The target is mitochondrial glutaredoxin-2 from oysters (Ostreidae).

Target sequence: MFRKNILSLKEFVMGLSSSRVPATLNHPQAKYVQQAVAQNCVVIFSKTTCPFCVQTKEIFRNLGVPYEAVELNNHPNGQDIQNYLGEVTKAKTVPRVFINGACIGGASDTKTLHKSGRLLELVSKCHNPQIEQVRS

Starting minibinder sequence: SMLERQFRRHMRKFEEHLRILRRLERKARGDPLIYMIIRLLMKAIRKTMRQLRSLYRKLKRRGVKSFSDADIKDLDETHIDIREFIVMFRMLL

Computed backbone of the complex, before any changes:
Amino acid sequence: MFRKNILSLKEFVMGLSSSRVPATLNHPQAKYVQQAVAQNCVVIFSKTTCPFCVQTKEIFRNLGVPYEAVELNNHPNGQDIQNYLGEVTKAKTVPRVFINGACIGGASDTKTLHKSGRLLELVSKCHNPQIEQVRS
Amino acid sequence: SMLERQFRRHMRKFEEHLRILRRLERKARGDPLIYMIIRLLMKAIRKTMRQLRSLYRKLKRRGVKSFSDADIKDLDETHIDIREFIVMFRMLL
Repeated sequence: MFRKNILSLKEFVMGLSSSRVPATLNHPQAKYVQQAVAQNCVVIFSKTTCPFCVQTKEIFRNLGVPYEAVELNNHPNGQDIQNYLGEVTKAKTVPRVFINGACIGGASDTKTLHKSGRLLELVSKCHNPQIEQVRS
Repeated sequence: SMLERQFRRHMRKFEEHLRILRRLERKARGDPLIYMIIRLLMKAIRKTMRQLRSLYRKLKRRGVKSFSDADIKDLDETHIDIREFIVMFRMLL
């Protein structure tokens, strides 16, 4: 019932064959990334061996904020995901951090937001059920 | 009630989508195709919100305690599709 309103527009956009829009919308990694950020307040695209990724995860862990980590070096589609992230976020580097569906940047951006107290403000705007239960 | 909490949660999510899209709409003024698609998506979201409110009122009058699992899945998938558009707009603008 509800989804049909959006799917009708998606089908219309898919008919625009001379545009970059249909290819971006149907990119296999686009759906994976979107499902991850839709299901989790905080998503960190990461590599297990990256010190900046470890530091970023520690920030969220110390705040008691749940996060989903996608380890690109262990993911079968990791390179494709990283390439896609470079296209949509203006940087390919890890970590790539998403809060409430929006990219906030990397490790230095996360640290800056943390030091100012604004990281928790961004997290508080999430409408994911898991975050709301923890905060209440 | 569970019904009211579910309704409010999904309405807040749609409102946040609209806030983001209004910012993207302003950035898209120089791109007529993307501008049109953003406006059509916002219209579809507002229609979806009206449908959700109508269903909520019906279920509340009938004393129903929660939305069906099928309706919740439909709403969750709707949010995913909307976020996919938003990522696309951010890439193209």

Every structure and effect described here comes from computational prediction rather than measurement.

Would the binder changes Ile80Leu and Arg83Lys tighten or loosen the grip on the target?

Prediction: Neither, likely. On the binder's third helix, Ile80 only grazes target Ala38, whereas leucine rests against target Gln39. Lys83 keeps arginine's positive charge and its contact with target Ala38. The starting design remains the baseline, the best design so far.

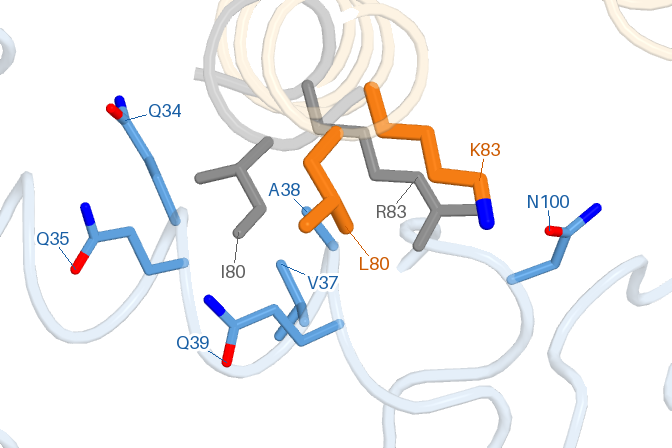
Ile80Leu and Arg83Lys near target Ala38 and Gln39, with old side chains gray, new ones orange and target residues blue. In every panel, a dashed line is a polar contact in that particular model; a bond that most other predictions lack is treated as absent in the text.

Would you expect Glu77Asn and Arg90Asn to help this binder engage the target?

Prediction: No, engagement seems unaffected. On helix 3, Asn77 still touches target Arg3 but loses the salt bridge, and the shorter Asn90 only brushes target Gly101 and Ala102. Both charges appear dispensable here. The baseline stands.

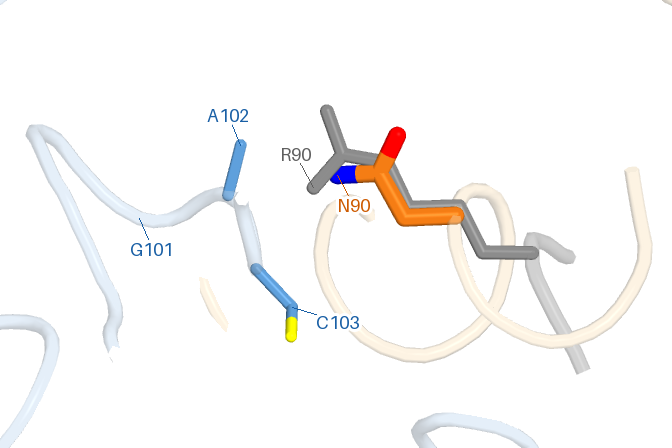
Arg90Asn beside target Gly101, Ala102 and Cys103.

What's the likely effect of Lys13Arg, Gln51Arg and Asp74Ser?

Prediction: Likely a loss in binding, so the baseline stays. Originally, binder Lys13 touches target His127, Gln51 hydrogen-bonds to target Asn5, and Asp74 to the backbone of target Met1, Phe2 and Arg3. Aspartate suits the exposed amides at the start of a helix, and serine may replace it poorly. This variant cannot be placed reliably on the target, however, so the cause is uncertain.

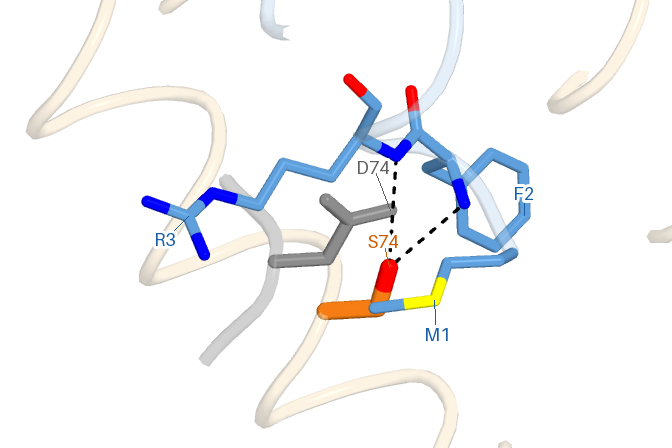
Asp74Ser beside target Met1, Phe2 and Arg3.

Could you check whether Met91Leu and Leu92Asn give the target a stronger partner than the baseline?

Prediction: Yes, a stronger partner. At the end of binder helix 3, Met91 meets only target Val88, while branched leucine also reaches Tyr84 and Phe98, plausibly fitting this hydrophobic patch better. Asn92 trades contacts with target Arg20 and Val21 for a hydrogen bond to Thr24 and contact with Leu25. Binder Asp81 also gains a salt bridge to target Lys10, and binder Val87 meets target Ala38. Either change could be responsible, and both enter the baseline.

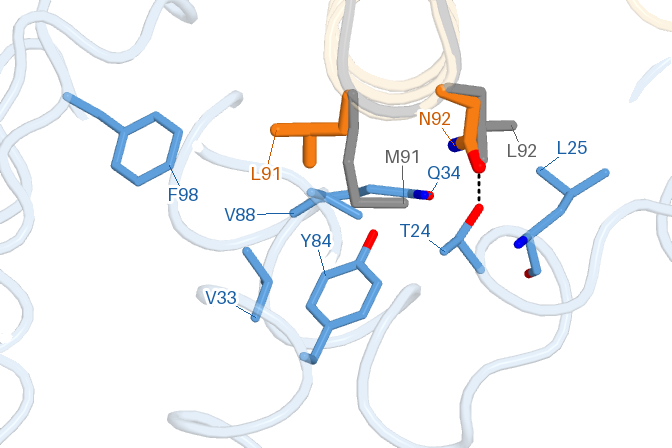
Met91Leu and Leu92Asn near target Thr24, Leu25, Tyr84, Val88 and Phe98, with the old binder overlaid on the new pose.

Does the variant with Glu4Arg, Ile80Leu and Arg83Lys retain less affinity than the baseline?

Prediction: No, it holds more, and all three changes are kept. Leu80 settles against target Ala38 and Gln39, where isoleucine only skims Gln39. Lys83 gives up a hydrogen bond to the backbone of target Ala38, and binder Glu16 gains contact with target Pro129. Position 4, on helix 1, has no lasting contact either way. Since the changes at 80 and 83 are neutral in the starting design, the gain may depend on Arg4 or on the altered end of helix 3.

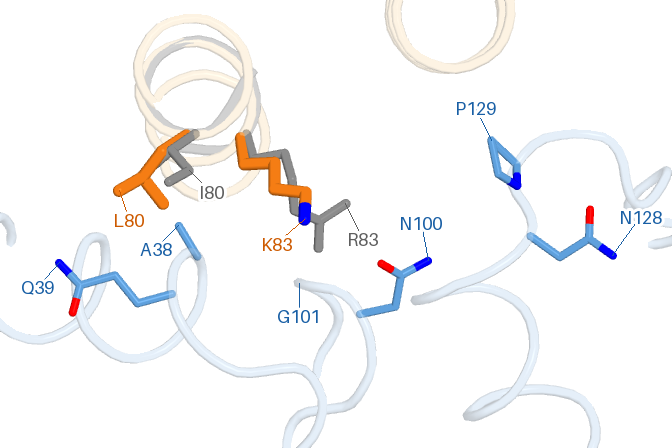
Ile80Leu and Arg83Lys near target Ala38, Gln39 and Asn100.

Would Lys13Met and Asp76Asn tighten or loosen the grip?

Prediction: Probably neither. Met13 leans on target His127 where lysine grazes Pro129, and Asn76 forms a new hydrogen bond to the backbone of target Pro129. Binder Arg9 pairs with target Glu132, while binder Glu16 loses its contact. Extra interactions with the target's tail seem to add little, and the baseline holds.

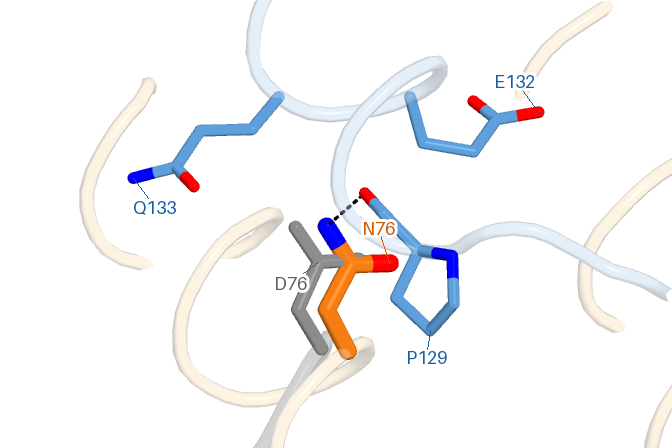
Asp76Asn beside target Pro129, Glu132 and Gln133.

Would you expect Leu41Met, Met88Phe and Asn92Val to help engagement?

Prediction: No, they should hinder it greatly, and they are dropped. Met41, on helix 2, keeps leucine's contacts with target Ile6 and Leu9. The bulkier Phe88 adds target Thr24 to Leu25 and Gln34, but Val92 loses the hydrogen bonds to target Thr24 and the Leu25 backbone. Binder Phe85 also leaves target Leu9. The missing hydrogen bonds are a plausible cause, though not an isolated one.

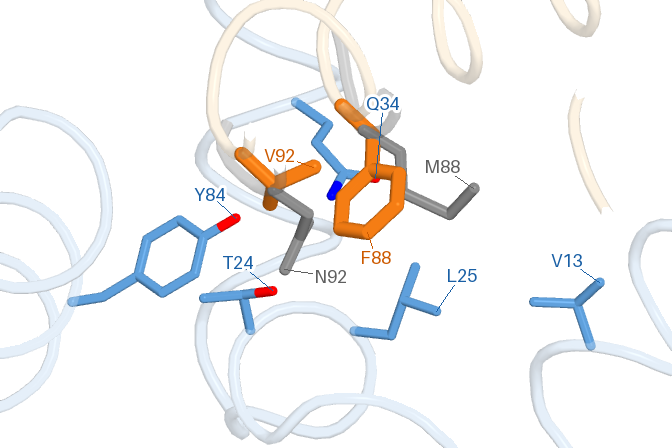
Met88Phe and Asn92Val near target Thr24, Leu25 and Gln34.

What's the likely effect of Leu21Ala and Asp31Lys?

Prediction: Likely a gain in binding, making this the baseline. Neither position 21 in helix 1 nor 31 in the following loop steadily touches the target, before or after. Binder Ile34 gains contact with target Leu25, while binder Leu41 leaves target Ile6. The effect appears indirect, and the contacts do not clearly explain it.

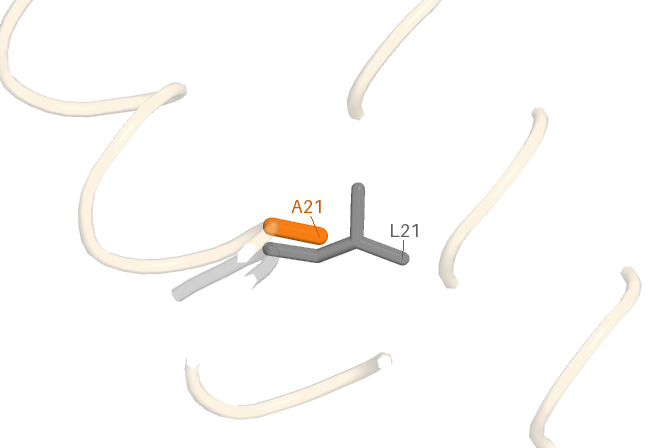
Leu21Ala, with no target residue near enough to draw.

Could you check whether Arg12Gly and Met88Gln give the target a stronger partner?

Prediction: No, a much weaker one, so the baseline stays. Position 12 remains off the interface, and Gln88 keeps methionine's neighbours, target Leu25 and Gln34, although binder Ile34 loses its contact. Glycine may destabilize helix 1, or polar glutamine may suit the target's leucine poorly.

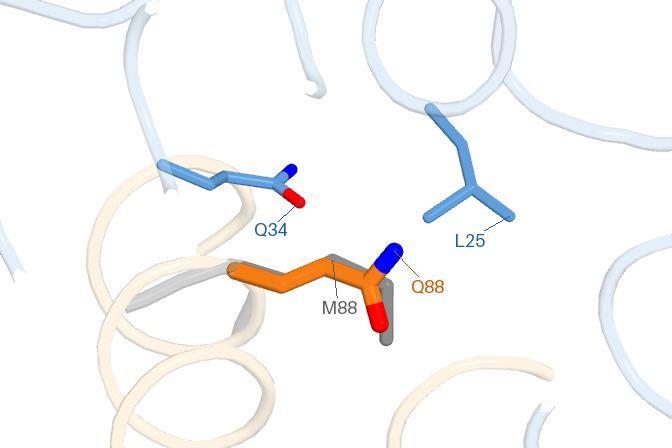
Met88Gln beside target Leu25 and Gln34.

Does the variant with Arg19Met and Lys83Tyr retain less affinity than the baseline?

Prediction: Yes, far less, and it is set aside. Position 19, on helix 1, makes no steady contact in either form. Tyr83 keeps target Ala38, reaches His127 and hydrogen-bonds to Asn100, while binder Glu84 and Ile34 slip off target Ala38 and Leu25, respectively. The ring may gain contacts at its neighbours' expense, or Arg19 may matter indirectly.

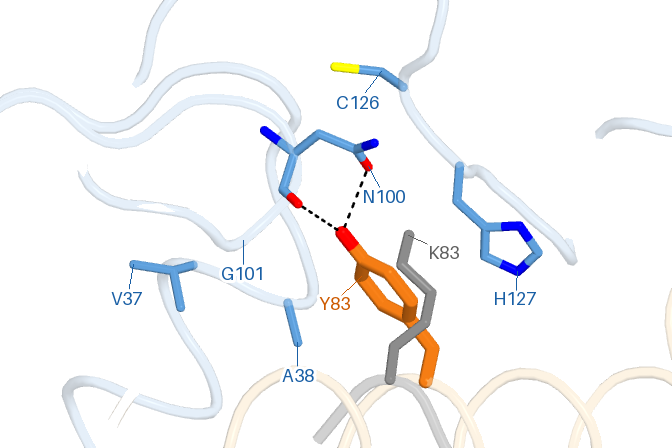
Lys83Tyr near target Ala38, Asn100 and His127.

Would Arg19Gln, Asp71Glu and Glu84Arg tighten or loosen the grip?

Prediction: Loosen it, so the baseline holds. Arg84 hydrogen-bonds to target Gln34, but replaces a salt bridge to target Lys10 with a nearby like charge. Glu71 loses aspartate's contact with target Phe2, and position 19 stays off the interface. Binder Ile34 and Asn92 no longer nestle against target Leu25. Charge repulsion is one likely contributor.

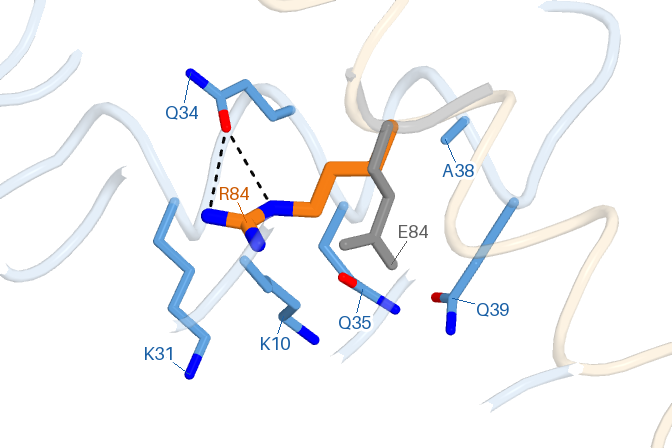
Glu84Arg near target Lys10, Lys31 and Gln34.

Would you expect Glu15Asp and Glu77Lys to help engagement?

Prediction: No, it seems unaffected, and neither change is kept. Position 15, on helix 1, has no stable partner on the target either way. Lys77 still lies along target Arg3, though the salt bridge becomes a pairing of like charges. As with Glu77Asn, this bridge looks optional, perhaps because binder Asp81 also pairs with that arginine.

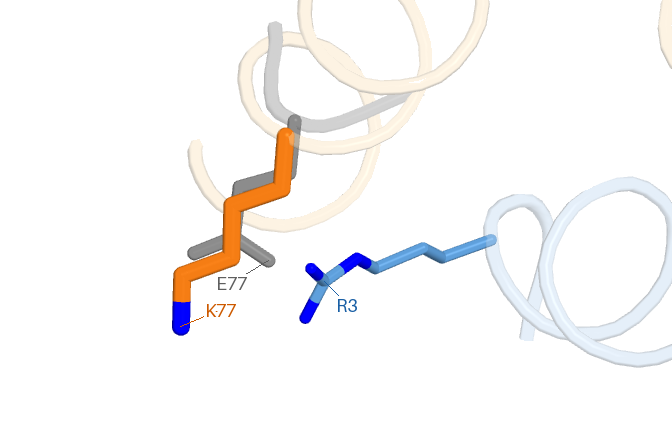
Glu77Lys beside target Arg3.

What's the likely effect of Glu84Ile and Asn92Leu?

Prediction: Likely a large loss in binding, leaving the baseline in place. Ile84 still touches target Gln35 and Ala38 but cannot form the salt bridge to Lys10. Leu92 stays against target Leu25 without asparagine's hydrogen bonds. Hydrophobic contact seems a poor substitute for these polar interactions, though each change's share is unknown.

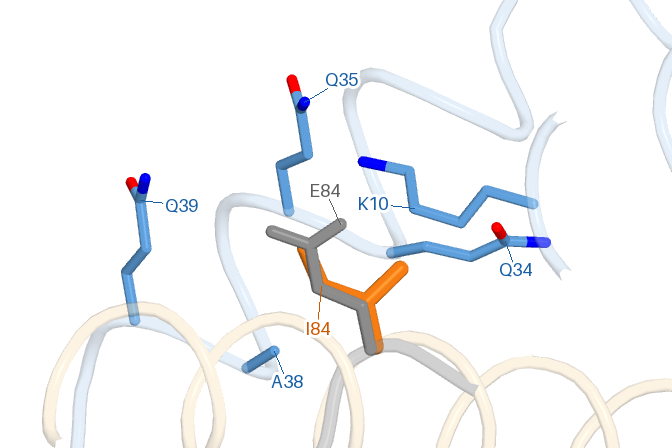
Glu84Ile near target Lys10, Gln35 and Ala38.

Could you check whether Glu16Leu and Leu40Glu give the target a stronger partner?

Prediction: No, an equivalent one, so the baseline stands. Leu16 adds a contact with target Pro129. On helix 2, Glu40 keeps target Leu9 but loses Phe12, while binder Leu33 gains target Leu25. Gains and losses may cancel, or position 40 may be exposed enough to tolerate a charge.

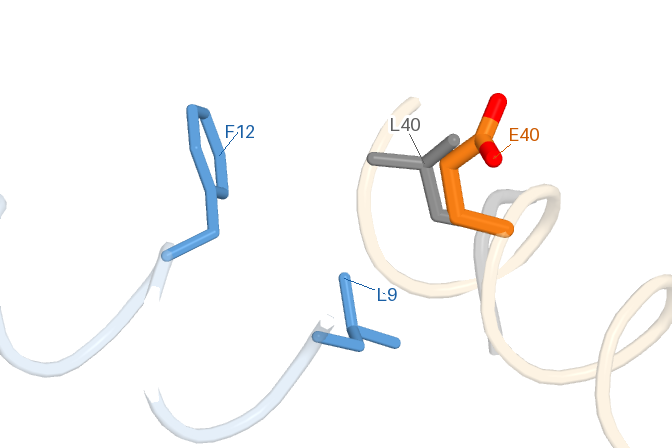
Leu40Glu beside target Leu9 and Phe12.

Does the variant with Arg12His and Lys83His retain less affinity than the baseline?

Prediction: Yes, it retains less, and is not kept. Position 12 again lacks steady contact. His83 adds a hydrogen bond to the backbone of target Ala38 and touches Asn100, yet binder Glu84 and Ile34 lose the same contacts as with Tyr83. A ring may fit poorly here, although both variants also remove an arginine from helix 1.

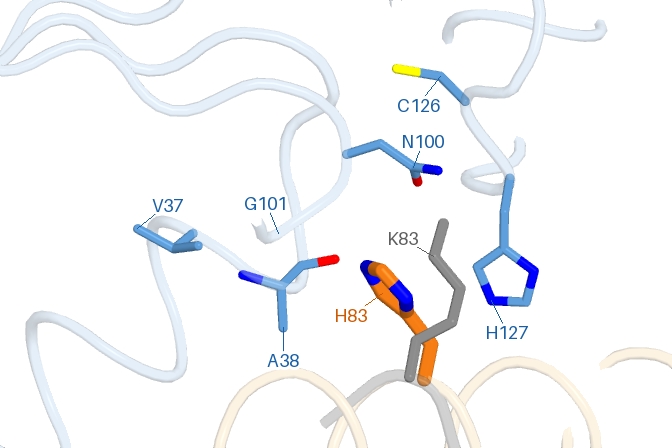
Lys83His near target Ala38 and Asn100.

Would Gln51Met and Thr78Trp tighten or loosen the grip?

Prediction: Loosen it greatly, so the baseline stays. Met51, on helix 2, keeps target Phe2 but loses the hydrogen bond to Asn5. On helix 3, Trp78 spreads over target Phe2, Arg3 and Ile6, hydrogen-bonding to the backbone of Phe2 instead of Arg3. Binder Ile82 loses target Ile6, and binder Glu84 its salt bridge, suggesting that the large ring disturbs how the helix sits.

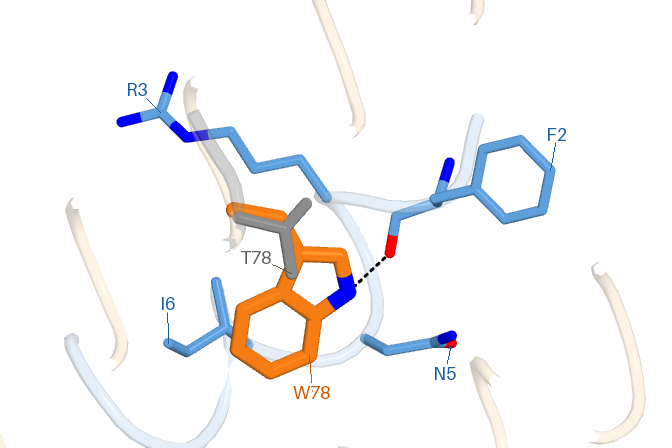
Thr78Trp near target Phe2, Arg3, Asn5 and Ile6.

Which design comes out best overall?

It carries Glu4Arg, Leu21Ala, Asp31Lys, Ile80Leu, Arg83Lys, Met91Leu and Leu92Asn. Its interface is modelled with confidence, and its predicted binding is far better than the starting design's.

Final sequence: SMLRRQFRRHMRKFEEHLRIARRLERKARGKPLIYMIIRLLMKAIRKTMRQLRSLYRKLKRRGVKSFSDADIKDLDETHLDIKEFIVMFRLNL

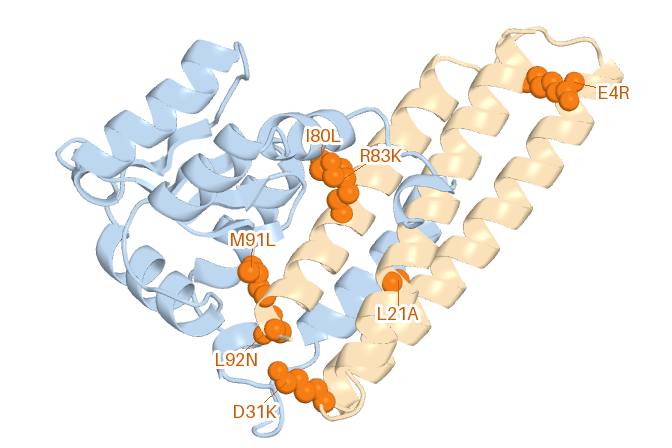
The final complex, with the target pale blue, the binder pale orange and side chains that differ from the start as orange spheres.

What does this target want from a binder?

The predictions favor hydrophobic cover for the target's first helix, from Phe2 to Val13, supplied by binder Met36, Ile37, Leu41, Leu52, Leu55, Leu75, Ile82 and Phe85, though most of these are never varied. Around that core they favor matched polar groups: Asp74 at the target's N-terminal backbone, Gln51 at target Asn5, a small Thr78 at target Arg3, and acidic Asp81 and Glu84 facing target Lys10.

Elsewhere on helix 3, they favor leucine at 80 and 91, flexible lysine at 83, methionine at 88 and hydrogen-bonding asparagine at 92. The charge at 77 seems to matter little. They disfavor variants with rings at 78, 83 or 88, a positive or hydrophobic residue at 84, a hydrophobic one at 92, or glycine at 12 with glutamine at 88. Because every variant combines changes, each single-position preference remains an inference.